Q: The target is a bacterial GIY-YIG domain-containing protein, and the binder is an antibody Fv.

Target: MEYYVYIIYNEVHDKYYIGQTYSLEKRITEHNLGLSKYTSKYIGGWKMIYSEKFQTREDAMKRERFLKKQKSKNFYRKLANQFMGN

Starting design: VH: QVQLVQSGAEVKKPGASVKVSCRASGYTFSTPSSSWVRQAPGQGLEWMGWINLIFRYTDYSQKLQGRVTMTTDTSTNTVYMELRTLQSDDTAVYYCARKIPEFRPNYFDFGMEVWGQGTTVTVSS VL: DVVMTQSPLSLPVTLGQPASISCRSSQSVLNSNGITYLNWFQQGPGQSPRRLIYKVSNRASGVPDRFSGSGSGTDFTLKISRVEAEDVGVYYCMQKLNGKGTFGGGTKVEIK

This is the structural model for those sequences.
Amino acid sequence: MEYYVYIIYNEVHDKYYIGQTYSLEKRITEHNLGLSKYTSKYIGGWKMIYSEKFQTREDAMKRERFLKKQKSKNFYRKLANQFMGN
Amino acid sequence: QVQLVQSGAEVKKPGASVKVSCRASGYTFSTPSSSWVRQAPGQGLEWMGWINLIFRYTDYSQKLQGRVTMTTDTSTNTVYMELRTLQSDDTAVYYCARKIPEFRPNYFDFGMEVWGQGTTVTVSS
Amino acid sequence: DVVMTQSPLSLPVTLGQPASISCRSSQSVLNSNGITYLNWFQQGPGQSPRRLIYKVSNRASGVPDRFSGSGSGTDFTLKISRVEAEDVGVYYCMQKLNGKGTFGGGTKVEIK
């Protein structure tokens, strides 16, 4: 089973959220329907700008913690531009 | 069944500019990346640049830097490529492309890319 | 600029036989994030290009498994295990390093 670490971006509110899931499509849908505690304040308009695949949940959790720790819009934009531009 | 439809053929004189449009239709997900590639008659493909449709970041080929501008109109789901100070060696077919996320294990690995039909730009005196 | 050199320039093949196309870069195309963005495209006669392979060895969606990509460093290969009539056209490798792309010169595949 594969796990994904992802970054979503809300353009209207200039907000980033980092999470982990086994289904990127299901998770982005939940965020946009206001079904997630941490993003429900900004219902709708969430776009996935980065994802990274892992073979284990443990490795995905380690990566998720690392990304959350950065707390830097510039860092997330750089990742997103490299991911989307290539 | 995303389709990219480009604007029609253009004939220009040296020194003029051209602006080619690329409209996406049939789309159910946002695609944040759009690229442009051109092909001169009888020649290979030449990468021109790309635009990030969310952050509006652009990166252009070194050869075209200063002469090309890529922009977007999100209300019409359209990307534009403008090439200025045209010369005869800019005669080419101009293609737009977008990366498409899919309902597969590689959801954001963008396993699919969709291309427009091409726009012929002829630069002649 | 990174120069991509393809060989052969023209590749006549017998239907049902394998085909192999080489692509060599003038410098390493390994990006600082540890990823090699090496792509292969196909352009049929009178058609727009389509992407076959991305990140060296990943098949794009809808691409038959007779197509495979491999390589590392500066040397990359596209293989077609059994050429079919629909495979005629020109094949291009393309790299991206530091956000800038370049295409190889192309390899024309024809059925004998």

How does this design sit?

A: All structures and binding effects here are computed predictions, not measurements. Binder residues are marked HC (heavy chain) or LC (light chain), and numbering is sequential along each chain.

HC Phe55 rests against target Tyr9, Tyr16, Ile49 and Arg77. HC Ser33, HC Lys99 and LC Lys96 hydrogen-bond to the target's C-terminal backbone, while HC Phe103 reaches target Glu25.

Q: With tyrosine in place of HC Pro32 and leucine in place of HC Phe103, does the variant retain less affinity than the start?

A: No, it is predicted to hold more, and becomes the current lead. The tyrosine keeps proline's contact with target Met84, adds Met48 and Ile49, and hydrogen-bonds to the Met48 backbone. The leucine extends from target Glu25 to Leu24 and Ile28. Both plausibly bury more nonpolar surface, so neither gets sole credit.

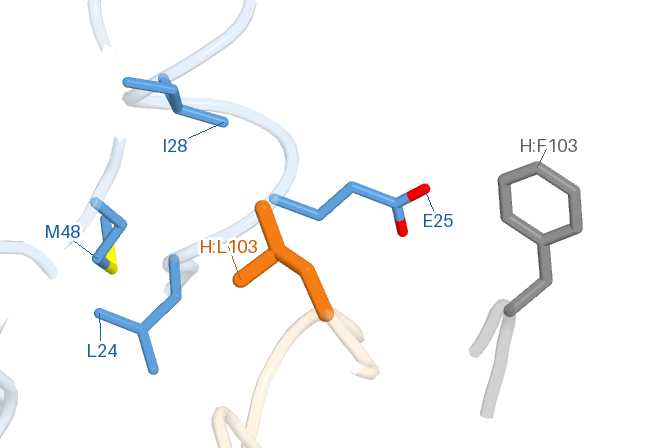
Leucine (orange) in place of HC Phe103 (gray, overlaid on the new pose), with target Leu24, Glu25, Ile28 and Met48 in blue. Here and below, any dashes link polar atoms that lie close in one sampled model; the discussion ignores those that don't recur across predictions.

Q: Do aspartate in place of HC Phe29, tyrosine in place of HC Leu103, glycine in place of HC Asn106 and alanine in place of HC Phe108 improve recognition?

A: Yes, predicted recognition improves, and all four carry forward. The tyrosine adds target Met48 to leucine's contacts. The glycine keeps a backbone hydrogen bond to target Tyr4 and adds one to Glu2. The alanine trades broad aromatic packing for contact with target Tyr4 and a backbone bond to Ser51, while position 29 stays unengaged. Smaller side chains may let the loop's backbone approach more closely.

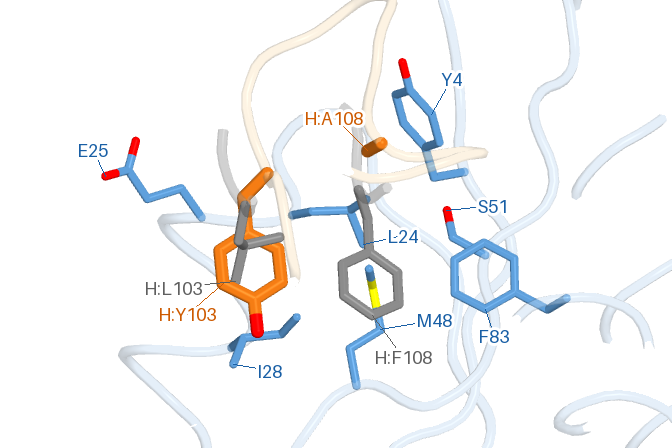
Alanine in place of HC Phe108 and tyrosine in place of HC Leu103, with target Tyr4, Leu24, Met48 and Ser51.

Q: Is leucine in place of both HC Asp29 and LC Tyr37 favourable for binding?

A: It is predicted to be neutral, so the current lead stays. The LC leucine keeps target Asn86 and adds Gln82, but LC Asn33 loses its hydrogen bond to Gln82, perhaps an even trade. HC position 29 still makes no lasting contact.

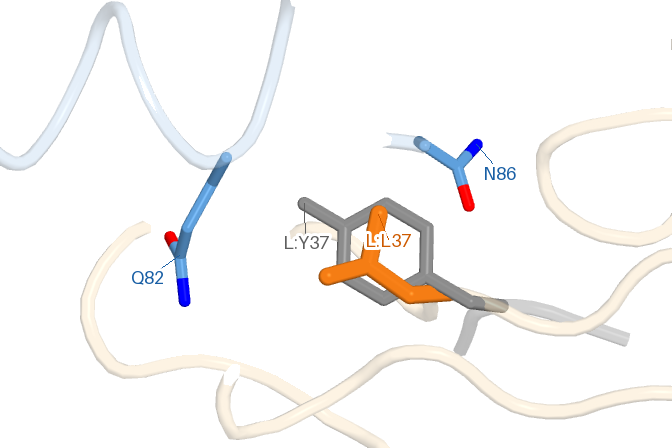
Leucine in place of LC Tyr37, with target Gln82 and Asn86.

Q: What is the binding consequence of valine in place of HC Pro105 and phenylalanine in place of HC Ala108?

A: None, by prediction, and neither is kept. Proline and valine both merely graze the target. The restored ring swaps target Tyr4 and Ser51 for Met48 and Phe83, suggesting two comparable ways to use this position.

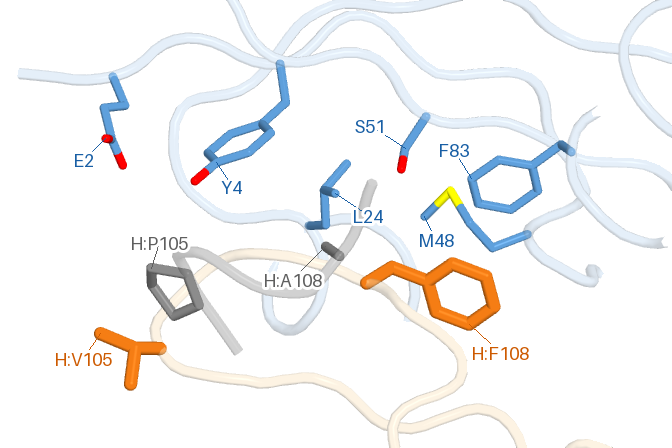
Phenylalanine in place of HC Ala108 and valine in place of HC Pro105, with target Tyr4, Met48, Ser51 and Phe83.

Q: Take tyrosine in place of HC Ser33, tryptophan in place of HC Phe55, leucine in place of HC Lys99 and glutamate in place of HC Phe110. Does affinity go up or down?

A: Far down, the models predict. The hydrogen bonds from serine and lysine to the backbone of target Met84 and Phe83 disappear, and glutamate loses phenylalanine's contact with Asn86. Tryptophan adds target Ala80, Asn81 and a hydrogen bond to Tyr16, but that apparently cannot offset a loosened C-terminus.

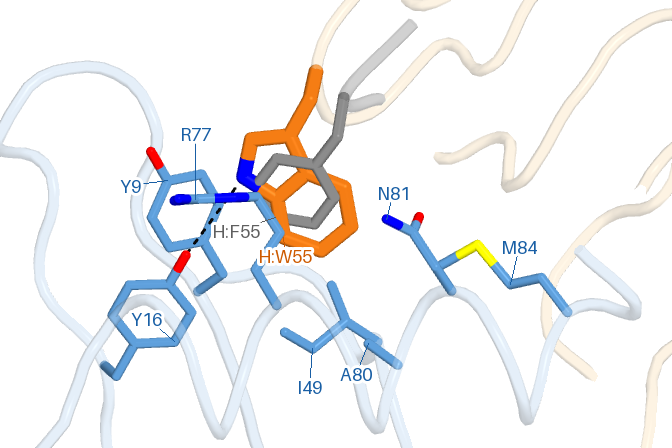
Tryptophan in place of HC Phe55, with target Tyr9, Tyr16, Ile49 and Arg77.

Q: Is less affinity retained with histidine in place of HC Asn52, phenylalanine in place of both HC Ile54 and HC Asp109, and valine in place of HC Glu102?

A: Yes, far less is predicted. In the current lead, the asparagine bonds to target Asn81, the isoleucine touches Tyr9 and Met84, and the aspartate meets Lys53; the glutamate has no regular partner. The variant cannot be placed reliably, so the cause remains open.

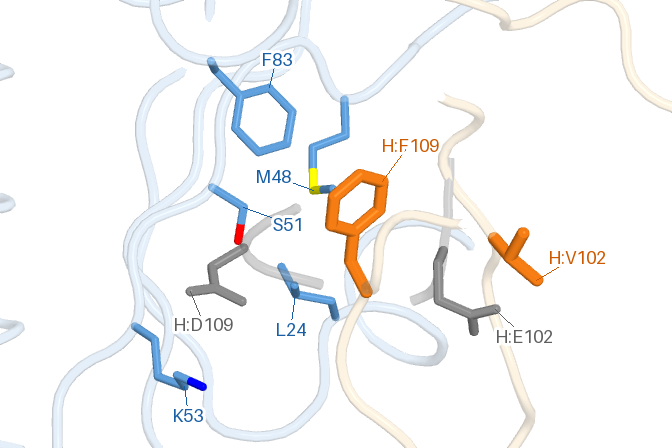
Phenylalanine in place of HC Asp109 and valine in place of HC Glu102, overlaid on the earlier pose with target Met48, Ser51 and Lys53.

Q: Do isoleucine in place of HC Ser33 and aspartate in place of HC Glu102 confer better recognition?

A: No, modelled recognition worsens. Isoleucine still touches target Met84 but has no hydroxyl to bond with its backbone. Neither acid at HC position 102 engages the target, making that lost bond the likelier cause.

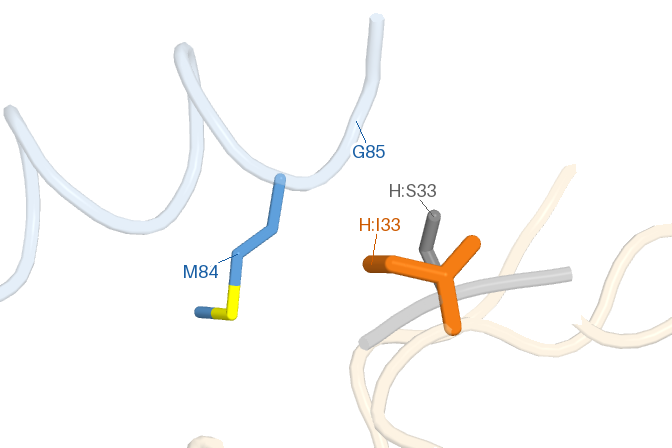
Isoleucine in place of HC Ser33, with target Met84 and Gly85.

Q: Could you say whether arginine in place of HC Ser30 and histidine in place of LC Tyr54 favour binding?

A: They are computed to be neutral, and are not kept. Neither position holds on to the target before or after, which fits the result.

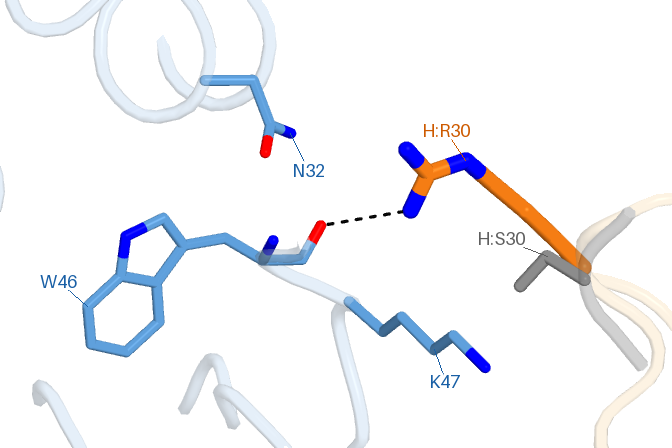
Arginine in place of HC Ser30, with target Asn32, Trp46 and Lys47.

Q: Briefly, what effect do glycine in place of HC Asn52 and phenylalanine in place of HC Tyr107 have?

A: Essentially none on predicted binding, so the current lead stands. Glycine gives up the hydrogen bond to target Asn81, which therefore seems dispensable. Neither ring at HC position 107 makes a lasting contact.

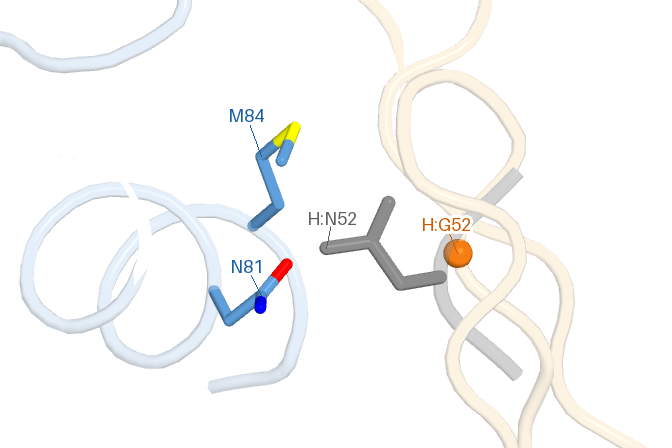
Glycine in place of HC Asn52, with target Asn81 and Met84.

Q: Do arginine in place of HC Phe55 and histidine in place of HC Pro105 push affinity up or down?

A: Sharply down, in the prediction. Arginine abandons the ring's contacts with target Tyr9, Tyr16 and Ile49 and sets a positive charge beside Arg77. Histidine loses only proline's glancing contacts, so lost packing and repulsion at HC position 55 probably dominate.

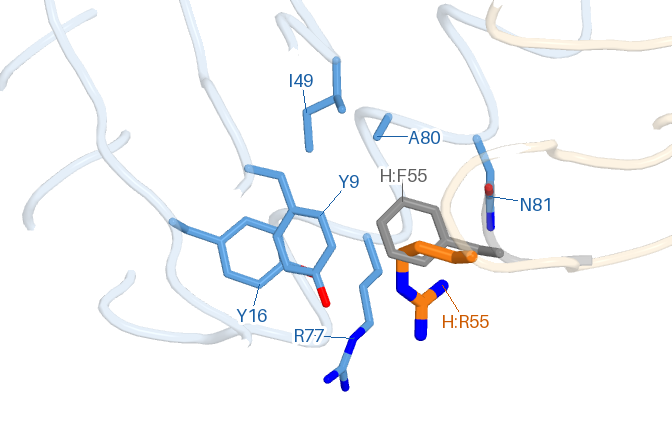
Arginine in place of HC Phe55, with target Tyr9, Tyr16, Ile49 and Arg77.

Q: Does the step with aspartate in place of HC Thr31 and serine in place of HC Tyr107 leave less affinity?

A: No, more is predicted, and this becomes the current lead. Neither old residue engages the target steadily. The serine makes a backbone hydrogen bond to target Tyr4, and the aspartate brushes Lys47, where opposite charges may help. The gain comes despite HC Tyr32 letting go of target Met48.

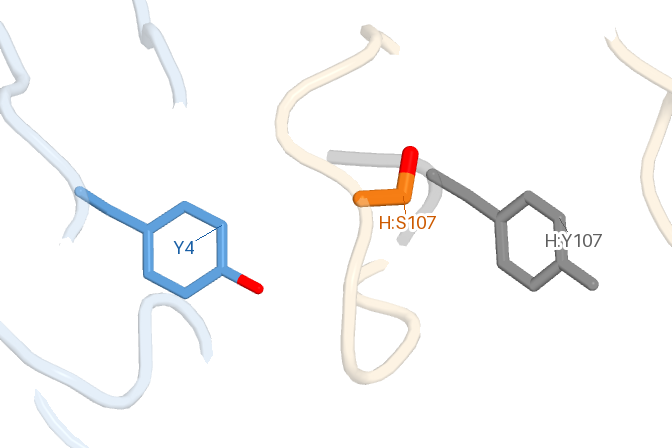
Serine in place of HC Tyr107, with target Tyr4.

Q: Does recognition improve with tyrosine in place of HC Asp29 and leucine in place of LC Val29?

A: No, it is predicted to worsen. Aspartate's faint contact with target Lys47 goes, and neither new residue engages the target, so direct contacts explain little. HC Gly106 and HC Ser107 lose their bonds to target Tyr4, suggesting an indirect effect.

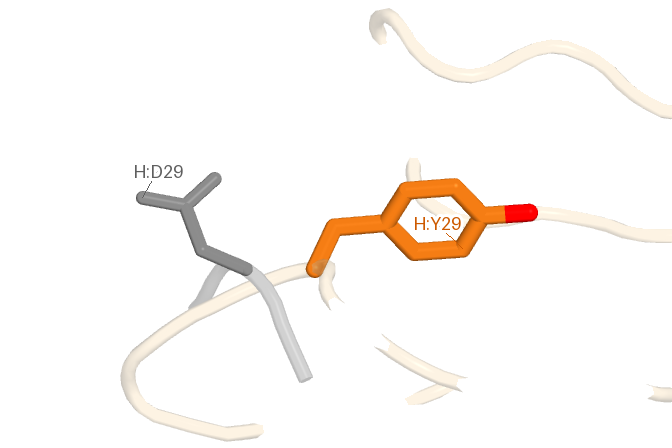
Tyrosine in place of HC Asp29, with the old binder overlaid on the new pose and no target residue near enough to draw.

Q: Is it favourable to put tyrosine in place of HC Phe55, lysine in place of both HC Arg56 and HC Tyr103, and glutamate in place of HC Ser107?

A: It is strongly unfavourable for predicted binding. No dependable pose emerges, so the new contacts are unknown. The old arginine only skims target Glu11, but the other edits alter both aromatic anchors and a residue bonded to target Tyr4. Lysine may be a poor match for the target's nonpolar Leu24, Ile28 and Met48.

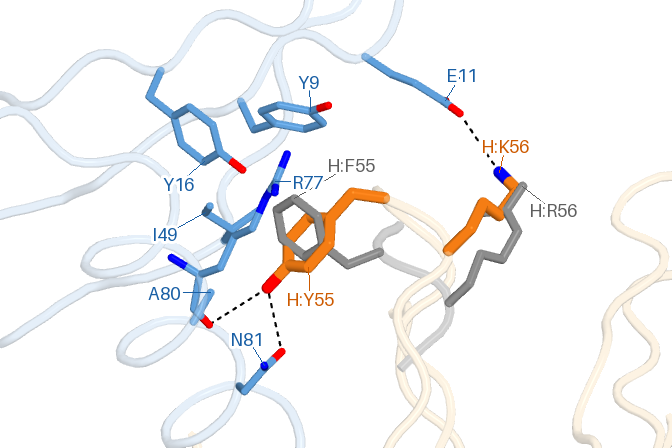
Tyrosine in place of HC Phe55 and lysine in place of HC Arg56, with target Tyr9, Glu11, Tyr16 and Arg77.

Q: How would you sum up glycine in place of HC Ser33 with phenylalanine in place of LC Tyr37?

A: A steep decline in predicted binding. Phenylalanine preserves the contact with target Asn86, whereas glycine loses the hydrogen bond to the Met84 backbone. That again points to the serine, though the step does not isolate it.

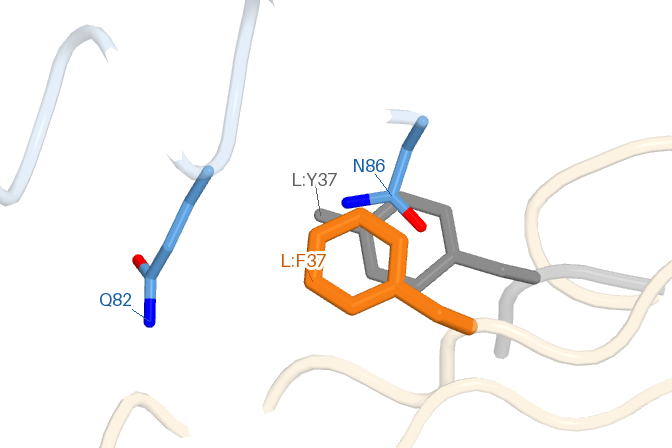
Phenylalanine in place of LC Tyr37, with target Gln82 and Asn86.

Q: Which way does affinity move with tyrosine in place of HC Asn52 and isoleucine in place of HC Tyr103?

A: A long way down, as modelled. The new tyrosine lies against target Ala80, Asn81 and Met84 without asparagine's hydrogen bond. Since glycine is tolerated there, bulk is a likelier problem than the missing bond. Isoleucine gains a backbone bond to target Glu25 but loses Ile28, and may share the blame.

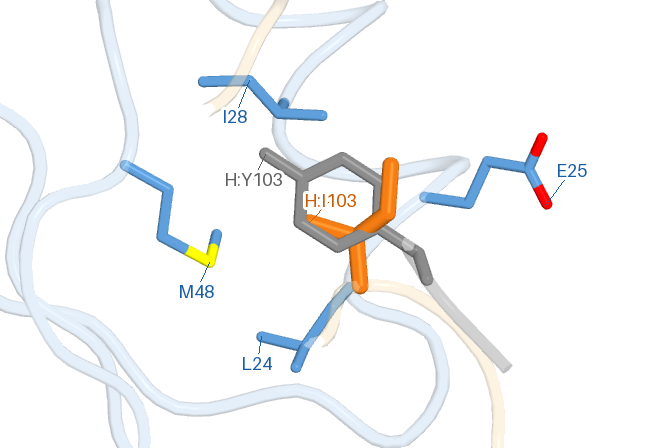
Isoleucine in place of HC Tyr103, with target Leu24, Glu25, Ile28 and Met48.

Q: With glutamate in place of HC Tyr57 and phenylalanine in place of LC Tyr37, is less affinity retained?

A: Yes, less is expected. Glutamate exchanges packing against target Asn81 for a hydrogen bond to it and a salt bridge with Arg77, while phenylalanine keeps Asn86 and adds Gln82. These gains do not explain the decline. The cost of stripping water from a charge might, as might HC Ser107 losing its bond to target Tyr4.

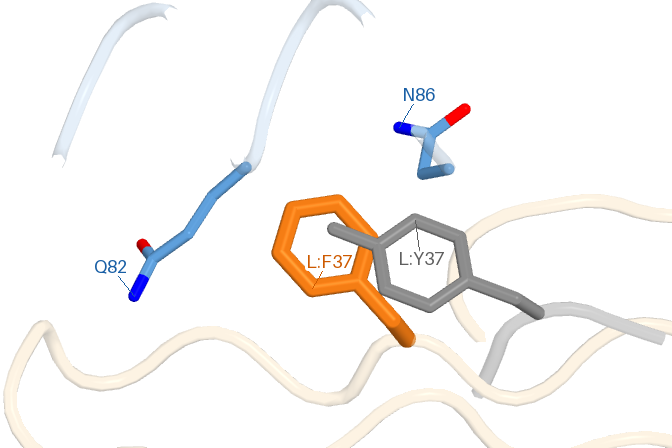
Phenylalanine in place of LC Tyr37, beside target Gln82 and Asn86.

Q: Do isoleucine in place of HC Ala108 and phenylalanine in place of LC Lys96 improve recognition?

A: No, computed recognition worsens. Isoleucine meets target Leu24 and Met48, giving up alanine's hold on Tyr4 and the strand from Ser51 to Lys53. Phenylalanine touches target Asn86 but loses lysine's bond to the Gly85 backbone. Both trade hydrogen bonds for packing, and either could be responsible.

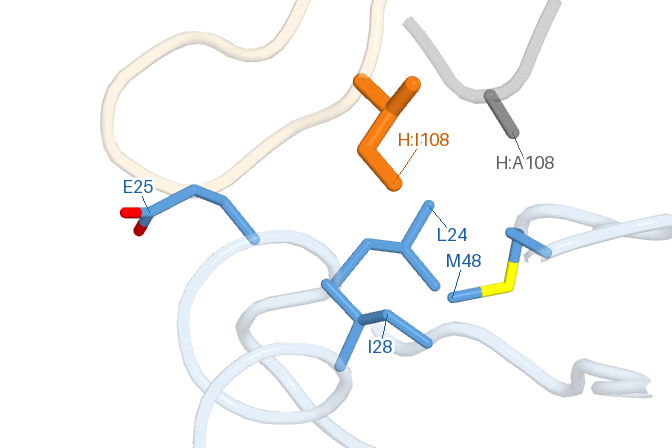
Isoleucine in place of HC Ala108, with the old binder overlaid on the new pose near target Leu24, Glu25, Ile28 and Met48.

Q: Which design is best overall?

A: The one with aspartate in place of HC Phe29 and HC Thr31, tyrosine in place of HC Pro32 and HC Phe103, glycine in place of HC Asn106, serine in place of HC Tyr107 and alanine in place of HC Phe108. It is predicted to bind far better than the start, with a confidently modelled interface.

Final design: VH: QVQLVQSGAEVKKPGASVKVSCRASGYTDSDYSSSWVRQAPGQGLEWMGWINLIFRYTDYSQKLQGRVTMTTDTSTNTVYMELRTLQSDDTAVYYCARKIPEYRPGSADFGMEVWGQGTTVTVSS VL: DVVMTQSPLSLPVTLGQPASISCRSSQSVLNSNGITYLNWFQQGPGQSPRRLIYKVSNRASGVPDRFSGSGSGTDFTLKISRVEAEDVGVYYCMQKLNGKGTFGGGTKVEIK

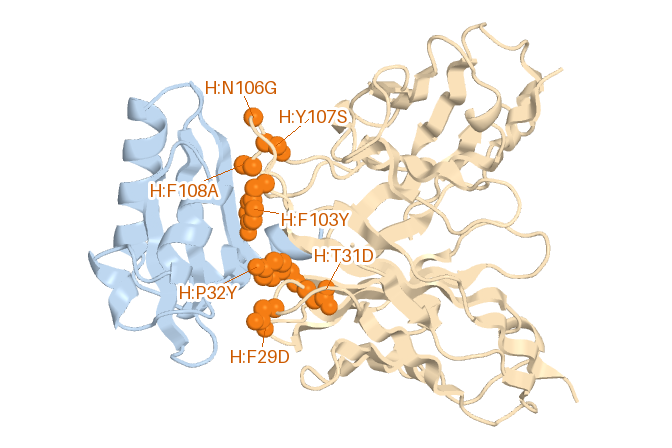
The whole final complex, with the target pale blue, the binder pale orange and side chains that differ from the start as orange spheres.

Q: What does this target want from a binder?

A: The edits come in groups, so individual preferences are inferences. At the target's C-terminus, the predictions favour hydrogen-bond donors for the exposed backbone: the small HC Ser33 above all, with HC Lys99 and LC Lys96. HC Tyr32 and HC Trp50 supply packing around target Met84.

They also favour aromatic rings on two largely nonpolar patches: HC Phe55 against target Tyr9, Tyr16 and Ile49, and HC Tyr103 against target Leu24, Ile28 and Met48. Small residues at HC positions 106 to 108 suit backbone bonding to target Tyr4 and Ser51, although phenylalanine at HC position 108 does about as well in an earlier lead.

The predictions argue against replacing HC Ser33, adding bulk at HC position 52, or putting positive charge at HC positions 55 or 103. Extra contacts, even a salt bridge, need not improve predicted binding when existing ones are lost.